Interviewer: The target is a Roadblock/LAMTOR2 domain-containing protein from unclassified Deltaproteobacteria: MDQETLRQVHNILHSIVRQGMGRVGFMLNQNGRLIAHVGSSPSFHPQARFSEMTEGEEGENVYMSGIEDRYIVGVVFGELVTMETVRDAVEAARPQLTQVLSPYLPR

The starting binder is an antibody Fv: VH: EVQLVESGGGLVQPGRSLRLSCAASGFKIWQYAMHWVRQAPGKGLEWVSGIEVIENGTGYADSVKGRFTISRDNAKNSLYLQMNSLRAEDTALYYCAKLGYSESSNRSALDVWGQGTMVTVSS VL: DIQMTQSPSSVSASVGDRVTITCRATQGNPKFFAWYQQKPGKAPKLLIYAASSLQSGVPSRFSGSGSGTDFTLTISSLQPEDFATYYCQQRRRGPPTFGGGTKVEIK

This is the structural model for those sequences.
Amino acid sequence: MDQETLRQVHNILHSIVRQGMGRVGFMLNQNGRLIAHVGSSPSFHPQARFSEMTEGEEGENVYMSGIEDRYIVGVVFGELVTMETVRDAVEAARPQLTQVLSPYLPR
Amino acid sequence: EVQLVESGGGLVQPGRSLRLSCAASGFKIWQYAMHWVRQAPGKGLEWVSGIEVIENGTGYADSVKGRFTISRDNAKNSLYLQMNSLRAEDTALYYCAKLGYSESSNRSALDVWGQGTMVTVSS
Amino acid sequence: DIQMTQSPSSVSASVGDRVTITCRATQGNPKFFAWYQQKPGKAPKLLIYAASSLQSGVPSRFSGSGSGTDFTLTISSLQPEDFATYYCQQRRRGPPTFGGGTKVEIK
């Protein structure tokens, strides 16, 4: 993925985190590999235990949603934030994210 | 409709190998954590192995570690359990199950299960 | 690993009775706690997730409660179709573990 596309993805992740009141925004490819992220939290580190990587540590939640059959966008957020708030922020950003990623999506 | 179908069970002698398959439909298997759970005849449920969305996140029960390998093939939308060095105590009905972390199910439990495939290890 | 003590191991009850099943975990987190129903010859079915959230399509006579180390599944008015074995499960920070099961028999 070229540098300009990654910059736009980072900017969109920042927007998702702000609007969703999240702590971390991230993107995975089809192999589950991290390709971009913004922010930090206890749940988002390379030494997370098996179950924590998809469910978050105590005091945090993780939301993930597929982008076409190609990427996953995810958000780590605190206990006081609703899943609906995070989902709504992701859905609001989905068109921009899909547009930016279009050269890398299936035809 | 979300569905999981296991196959590959059978009768085998101790020390032999089997590969179980779990075909998923109605969802993309690489987007969800997936688990194998087994149940010996007349016994309770036992977690065997799991694979996370993030590539390096595999886990195994101590009783199978080093002998069993979980994997998935995204192109075939299928989960696998390679079982080597089988023992009599591995005799069980093997279920594959999907971890529910979609928007509505909040990723807190195994929300979809297959019907299971029977593995019998005896001489 | 987290040990689960589920009780009772069996219960006989009449249609309309209130049935309570308990699980005690050595460590527990409601976020990672679930209840399953299994009828003879069938796969387990999710009833309750996150200790107290009812899975879609599950009758409202089922409810879950608890925090810390003690968790409860309640059937407010037992129906003939509730004849089954019930399992608790936790998935906090390590290998998931199940309770030993509770067989509910209808008189």
């Amino acid at each position: 993925m070229d540098q300009e596309t990654l910059r736009q993805v980072h900017n969109i992740l920042h927007s998702i985190v702000r609007q969703g009141m999240g702590r971390v925004g991230f993107m995975l490819n089809q192999n589950g590999r991290l390709i971009a992220h913004v922010g930090s939290s206890p749940s988002f580190h390379p030494q997370a235990r098996f179950s924590e990587m998809t469910e978050g540590e105590e005091g945090e939640n993780v939301y993930m949603s597929g982008i076409e059959d190609r990427y996953i966008v995810g958000v780590v957020f605190g206990e006081l934030v609703t899943m609906e708030t995070v989902r709504d922020a992701v859905e609001a950003a989905r068109p921009q994210l899909t547009q930016v990623l279009s050269p890398y999506l299936p035809r | 409709e979300v569905q999981l179908v296991e196959s590959g069970g059978g009768l085998v002698q101790p020390g032999r190998s089997l590969r179980l398959s779990c075909a998923a439909s109605g969802f993309k298997i690489w987007q969800y954590a997936m688990h194998w759970v087994r149940q010996a005849p007349g016994k309770g449920l036992e977690w065997v192995s799991g694979i996370e969305v993030i590539e390096n996140g595999t886990g195994y029960a101590d009783s199978v570690k080093g002998r069993f390998t979980i994997s998935r093939d995204n192109a075939k939308n299928s989960l696998y359990l390679q079982m080597n060095s089988l023992r009599a105590e591995d005799t069980a009905l093997y279920y594959c199950a999907k971890l529910g972390y979609s928007e509505s199910s909040n990723r807190s439990a195994l929300d979809v299960w297959g019907q299971g495939t029977m593995v019998t290890v005896s001489s | 690993d987290i040990q689960m003590t589920q009780s009772p191991s069996s219960v006989s009850a009449s249609v309309g009775d209130r049935v309570t099943i308990t699980c005690r975990a050595t460590q527990g987190n409601p976020k990672f706690f679930a209840w399953y129903q299994q009828k003879p010859g069938k796969a387990p079915k999710l009833l309750i997730y996150a200790a107290s959230s009812l899975q879609s399509g599950v009758p409202s006579r089922f409810s879950g409660s608890g925090s810390g180390t003690d968790f409860t599944l309640t059937i407010s008015s037992l129906q003939p179709e509730d004849f089954a074995t019930y399992y608790c499960q936790q998935r906090r920070r390590g290998p998931p573990t199940f309770g030993g099961g509770t067989k509910v028999e209808i008189k």

Where do they meet?

Designer: Numbering each chain sequentially, VH covers a target patch around D69 and I72 and a loop around F50 and T54, while VL meets the target's acidic E55, E57 and E58. All structures and binding effects here are computed, not measured.

Interviewer: What happens with VH W30R and I54L?

Designer: VH W30, in CDR-H1, lies against target Q30 and D69 through I72, hydrogen-bonding to D69. VH I54, in CDR-H2, touches target M53. Predicted binding is much weaker, with no reliable pose. Arginine may replace the broad ring poorly, though either mutation could be responsible.

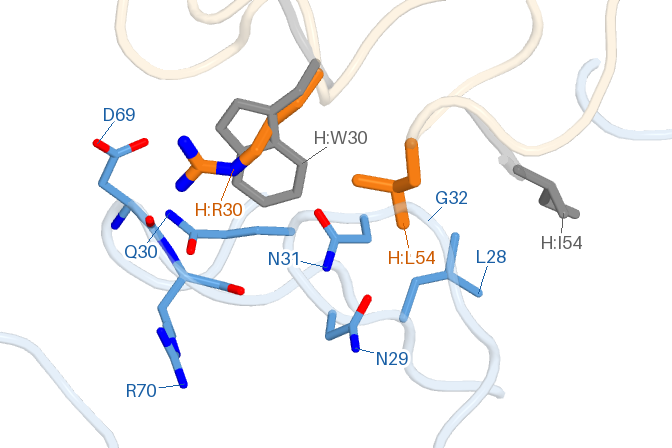
VH W30R and I54L are overlaid on the earlier pose near target Q30 and D69, with old side chains gray, new ones orange and target residues blue. In every panel, a dashed line is a polar contact in that particular model; the text counts only contacts that most of the models share.

Interviewer: And VH W30N, N106V and S108N?

Designer: Alongside that tryptophan, these change CDR-H3, where VH N106 grazes target M83 and VH S108 has no steady partner. The predicted effect is strongly negative, and the placement is uncertain. Small, polar asparagine probably cannot cover the tryptophan's patch.

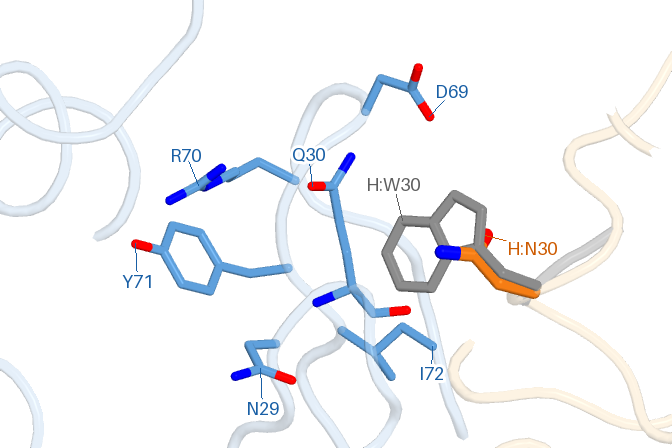
VH W30N is overlaid on the earlier pose beside target Q30, D69 and I72.

Interviewer: What about VH E55G with E103S?

Designer: VH E55 forms a salt bridge with target R33, and VH E103 rests against target R87. This mutant is predicted to bind much more weakly, without a dependable pose. Removing two acids beside arginines plausibly costs electrostatic attraction.

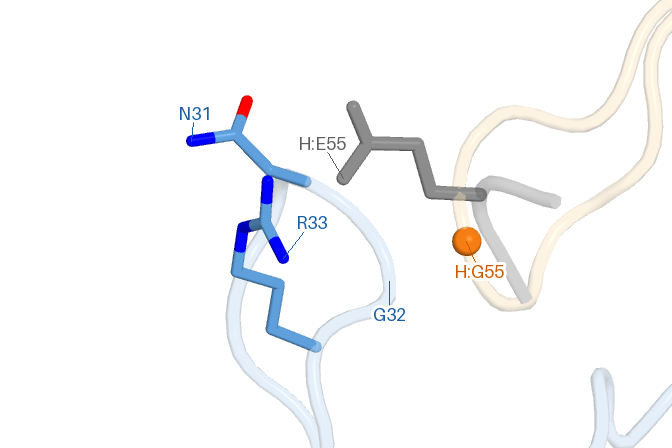
VH E55G is shown with target N31, G32 and R33.

Interviewer: How do VH I54E and Y101H fare?

Designer: The isoleucine touches target M53, and the CDR-H3 tyrosine touches target T54. The mutant is expected to be a much weaker binder. No clear pose emerges, but more polar side chains may pack less well on this loop.

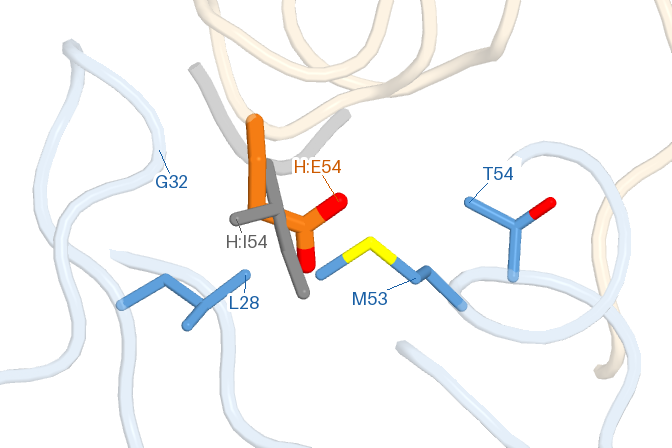
VH I54E is overlaid on the earlier pose near target M53 and T54.

Interviewer: Suppose VH I54L comes with VL F32L?

Designer: Besides the contact with target M53, this alters a CDR-L1 ring lying against target E55. Predicted binding is far weaker, and the docking is unresolved. Both mutations stay hydrophobic, so shape may matter at one or both positions.

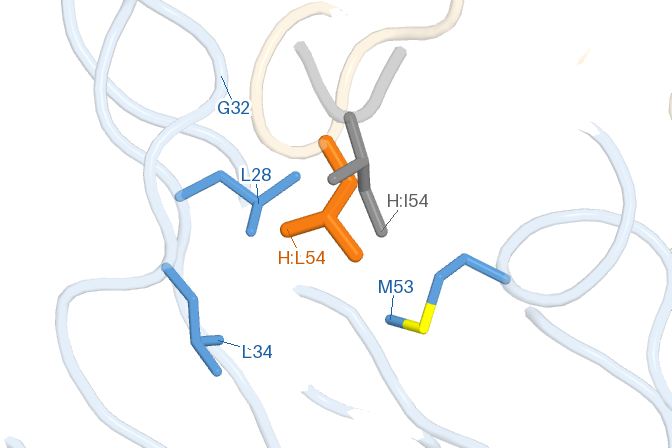
VH I54L is shown among target L28, L34 and M53.

Interviewer: What do VH W30L and Y101W do?

Designer: They replace the rings on the target's I72 patch and T54, respectively. The predicted effect is strongly negative, with no trustworthy pose. Leucine may cover too little surface, or the new tryptophan may crowd its neighbors.

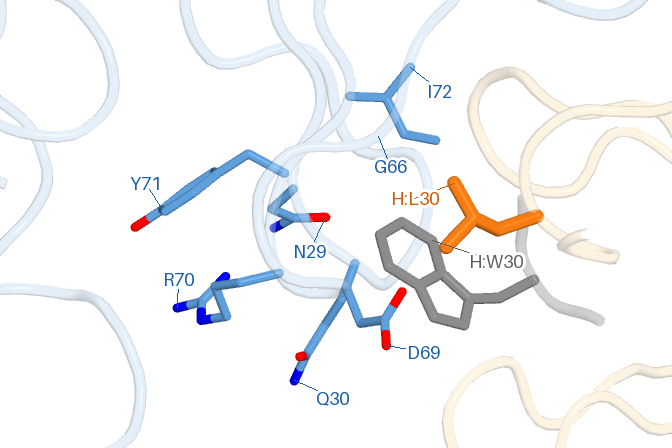
VH W30L is shown beside target Q30, D69 and I72.

Interviewer: And VH E103V with VL N29H?

Designer: VH E103 contacts target R87, while VL N29 hydrogen-bonds to target E58. The mutant is predicted to bind more weakly. Its placement is uncertain, but losing either polar pairing could explain the decline.

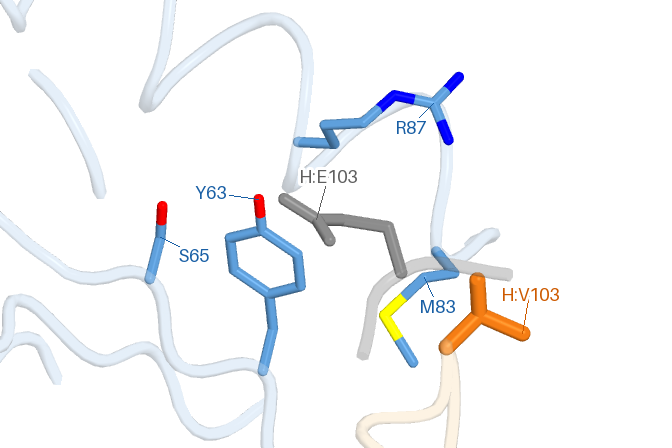
VH E103V is overlaid on the earlier pose near target M83 and R87.

Interviewer: What about VH E52Q and I54E?

Designer: VH E52 touches target F50 and hydrogen-bonds to target T54 and the S51 backbone; VH I54 meets target M53. Predicted binding is about unchanged. In a shifted pose, the glutamine touches target S51, while the new glutamate meets target R49 and bonds to the F50 backbone. These contacts may offset the losses, so I54E is tolerable in some settings. Neither mutation is kept.

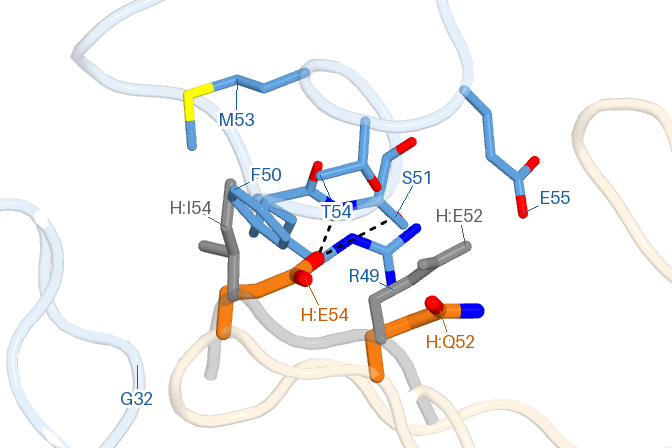
VH E52Q and I54E are shown with target R49, F50 and S51.

Interviewer: How about VH A33D with VL G94D?

Designer: The alanine has no steady contact, and the glycine only brushes target R49. The predicted effect is roughly neutral. Neither aspartate finds a partner. As the pose moves, VH E52 loses its hydrogen bonds and VH I54 takes over its contact with target F50, perhaps compensating. The starting design remains the current lead.

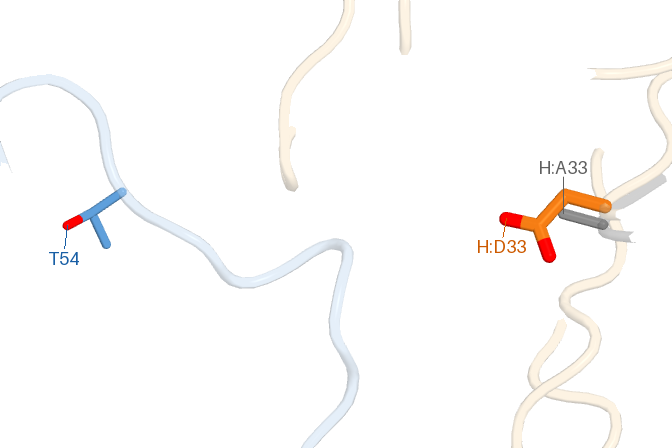
VH A33D is shown with target T54.

Interviewer: What comes of VH T58V and R107P?

Designer: VH T58 skims target F50, while VH R107 hydrogen-bonds to the backbones of target T54 and V62. This is expected to be a weaker binder, and no reliable pose results. Proline cannot donate those bonds and may distort CDR-H3.

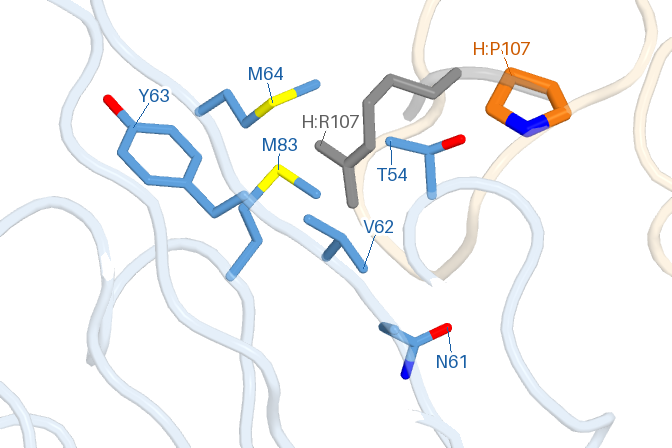
VH R107P is shown near target T54 and V62.

Interviewer: And VH W30F with Q31M?

Designer: The tryptophan spans target Q30 and D69 through I72, and the glutamine touches target I72. Predicted binding is stronger, making this the current lead. The pose shifts: phenylalanine retains target Q30, D69 and I72, while methionine reaches target S65, G66 and I72. VH I54 trades target M53 for F50. Keeping an aromatic ring while extending the neighboring packing probably helps, though the mutations cannot be credited separately.

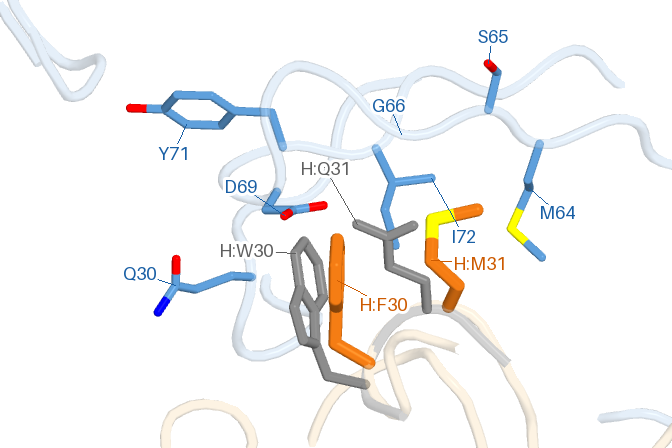
VH W30F and Q31M are shown against target S65, G66, D69 and I72.

Interviewer: From there, what do VH E52R and S108Y do?

Designer: VH E52 now lies against the target's own E52, and VH S108 still lacks a partner. The predicted effect is positive, and both are carried forward. The arginine contacts target F50; the tyrosine rests on target E55 and hydrogen-bonds to target N61. VH Y101 also gains target M64, although VH I54 and VL F32 lose contacts. Relieving like-charge repulsion and filling unused space may both contribute.

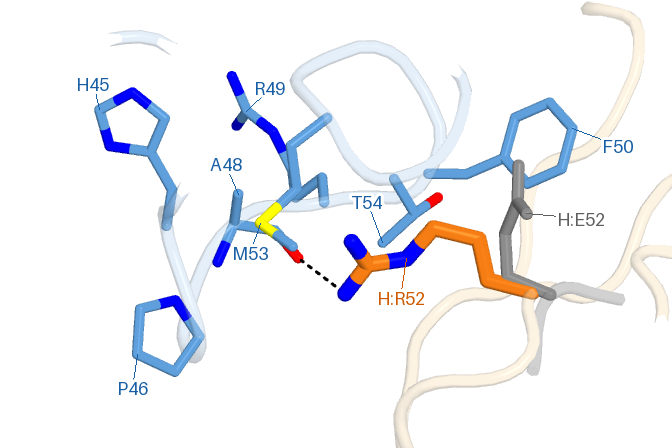
VH E52R is shown with target P46, A48, F50 and T54.

Interviewer: What about VH G57I and E103S with VL R93N?

Designer: VH G57 grazes target F50. VH E103 now touches target Y63 and hydrogen-bonds to target S65, while VL R93 brushes target S51 and E57. The mutant is predicted to bind more tightly and becomes the current lead. The isoleucine settles against target R49 and F50, whereas the serine and asparagine make only glancing contacts. Framework VH W47 takes over target F50 from VH R52, which bonds to the target's P46 backbone, and VH I54 reaches target F26. Better hydrophobic burial is a plausible reason.

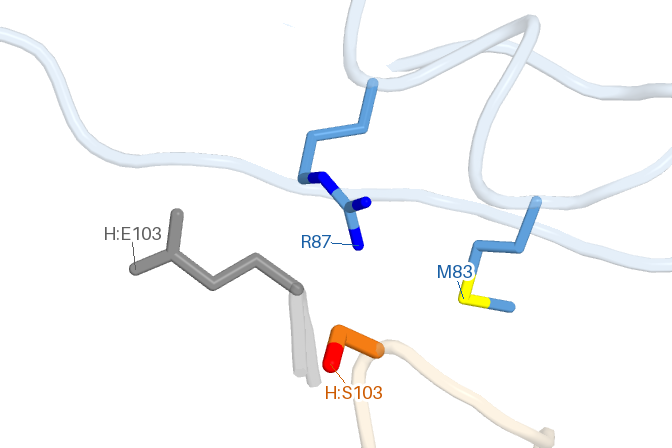
VH E103S is shown near target M83 and R87, with the old binder overlaid on the new pose.

Interviewer: How do VH F30N and M31K fare?

Designer: The old pair covers target Q30, S65, G66, D69 and I72. Predicted binding is much weaker than for the current lead, with no convincing pose. Polar and charged replacements probably suit the surface around target I72 poorly.

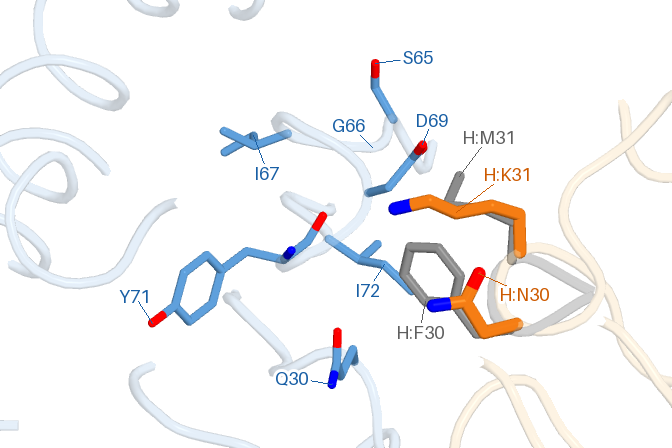
VH F30N and M31K are overlaid on the earlier pose near target G66, D69 and I72.

Interviewer: And VH I54H, Y101L and Y108H?

Designer: VH I54 now nestles against target F26, L28 and P46, and the tyrosines touch target M64 and G56, respectively. The predicted effect is strongly negative. The pose shifts, taking VH H54 to target F50 and S51 and VH H108 to target E55, while VH L101 scarcely reaches target M64. VH W47 loses target F50, and VH R52 loses its backbone bonds. The new contacts apparently cannot repay those losses.

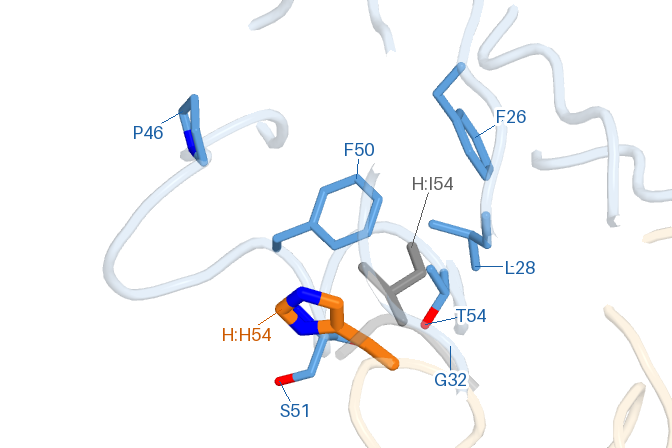
VH I54H is shown among target F26, L28, P46 and F50.

Interviewer: Which design is best overall?

Designer: The one combining VH W30F, Q31M, E52R, G57I, E103S and S108Y with VL R93N has a confidently modelled interface and is expected to be a much stronger binder than the start: VH: EVQLVESGGGLVQPGRSLRLSCAASGFKIFMYAMHWVRQAPGKGLEWVSGIRVIENITGYADSVKGRFTISRDNAKNSLYLQMNSLRAEDTALYYCAKLGYSSSSNRYALDVWGQGTMVTVSS VL: DIQMTQSPSSVSASVGDRVTITCRATQGNPKFFAWYQQKPGKAPKLLIYAASSLQSGVPSRFSGSGSGTDFTLTISSLQPEDFATYYCQQRRNGPPTFGGGTKVEIK

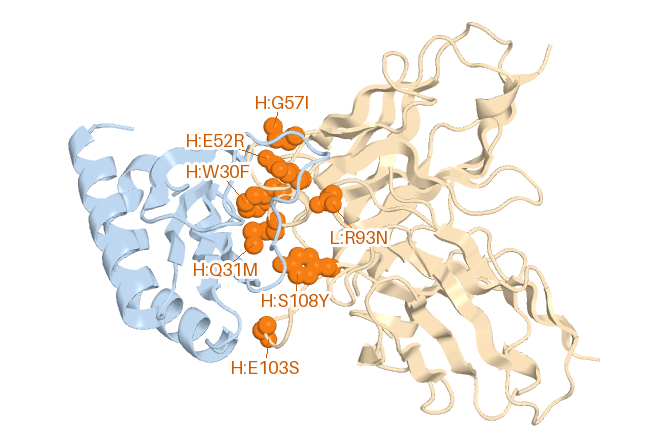
The final complex shows the target in pale blue and the binder in pale orange, with mutated side chains as orange spheres.

Interviewer: What does this target want from a binder?

Designer: The predictions favor an aromatic ring at VH 30 beside methionine at VH 31, covering target I72. They favor hydrophobic packing elsewhere too: VH I54 on target F26 and L28, VH W47 and I57 around target F50, and VH V53 and Y101 on target M64.

Around that core, they favor arginine at VH 52 bonding to the target's loop backbone, tyrosine at VH 108 near target G56, and salt bridges from VH K28 to target D69 and from VL R92 to target E58.

They argue against nonaromatic residues at VH 30, glycine at VH 55, proline at VH 107 and replacing VH Y101, and even leucine at VH 54 looks risky. Because the mutations come in groups, each single-position preference remains an inference.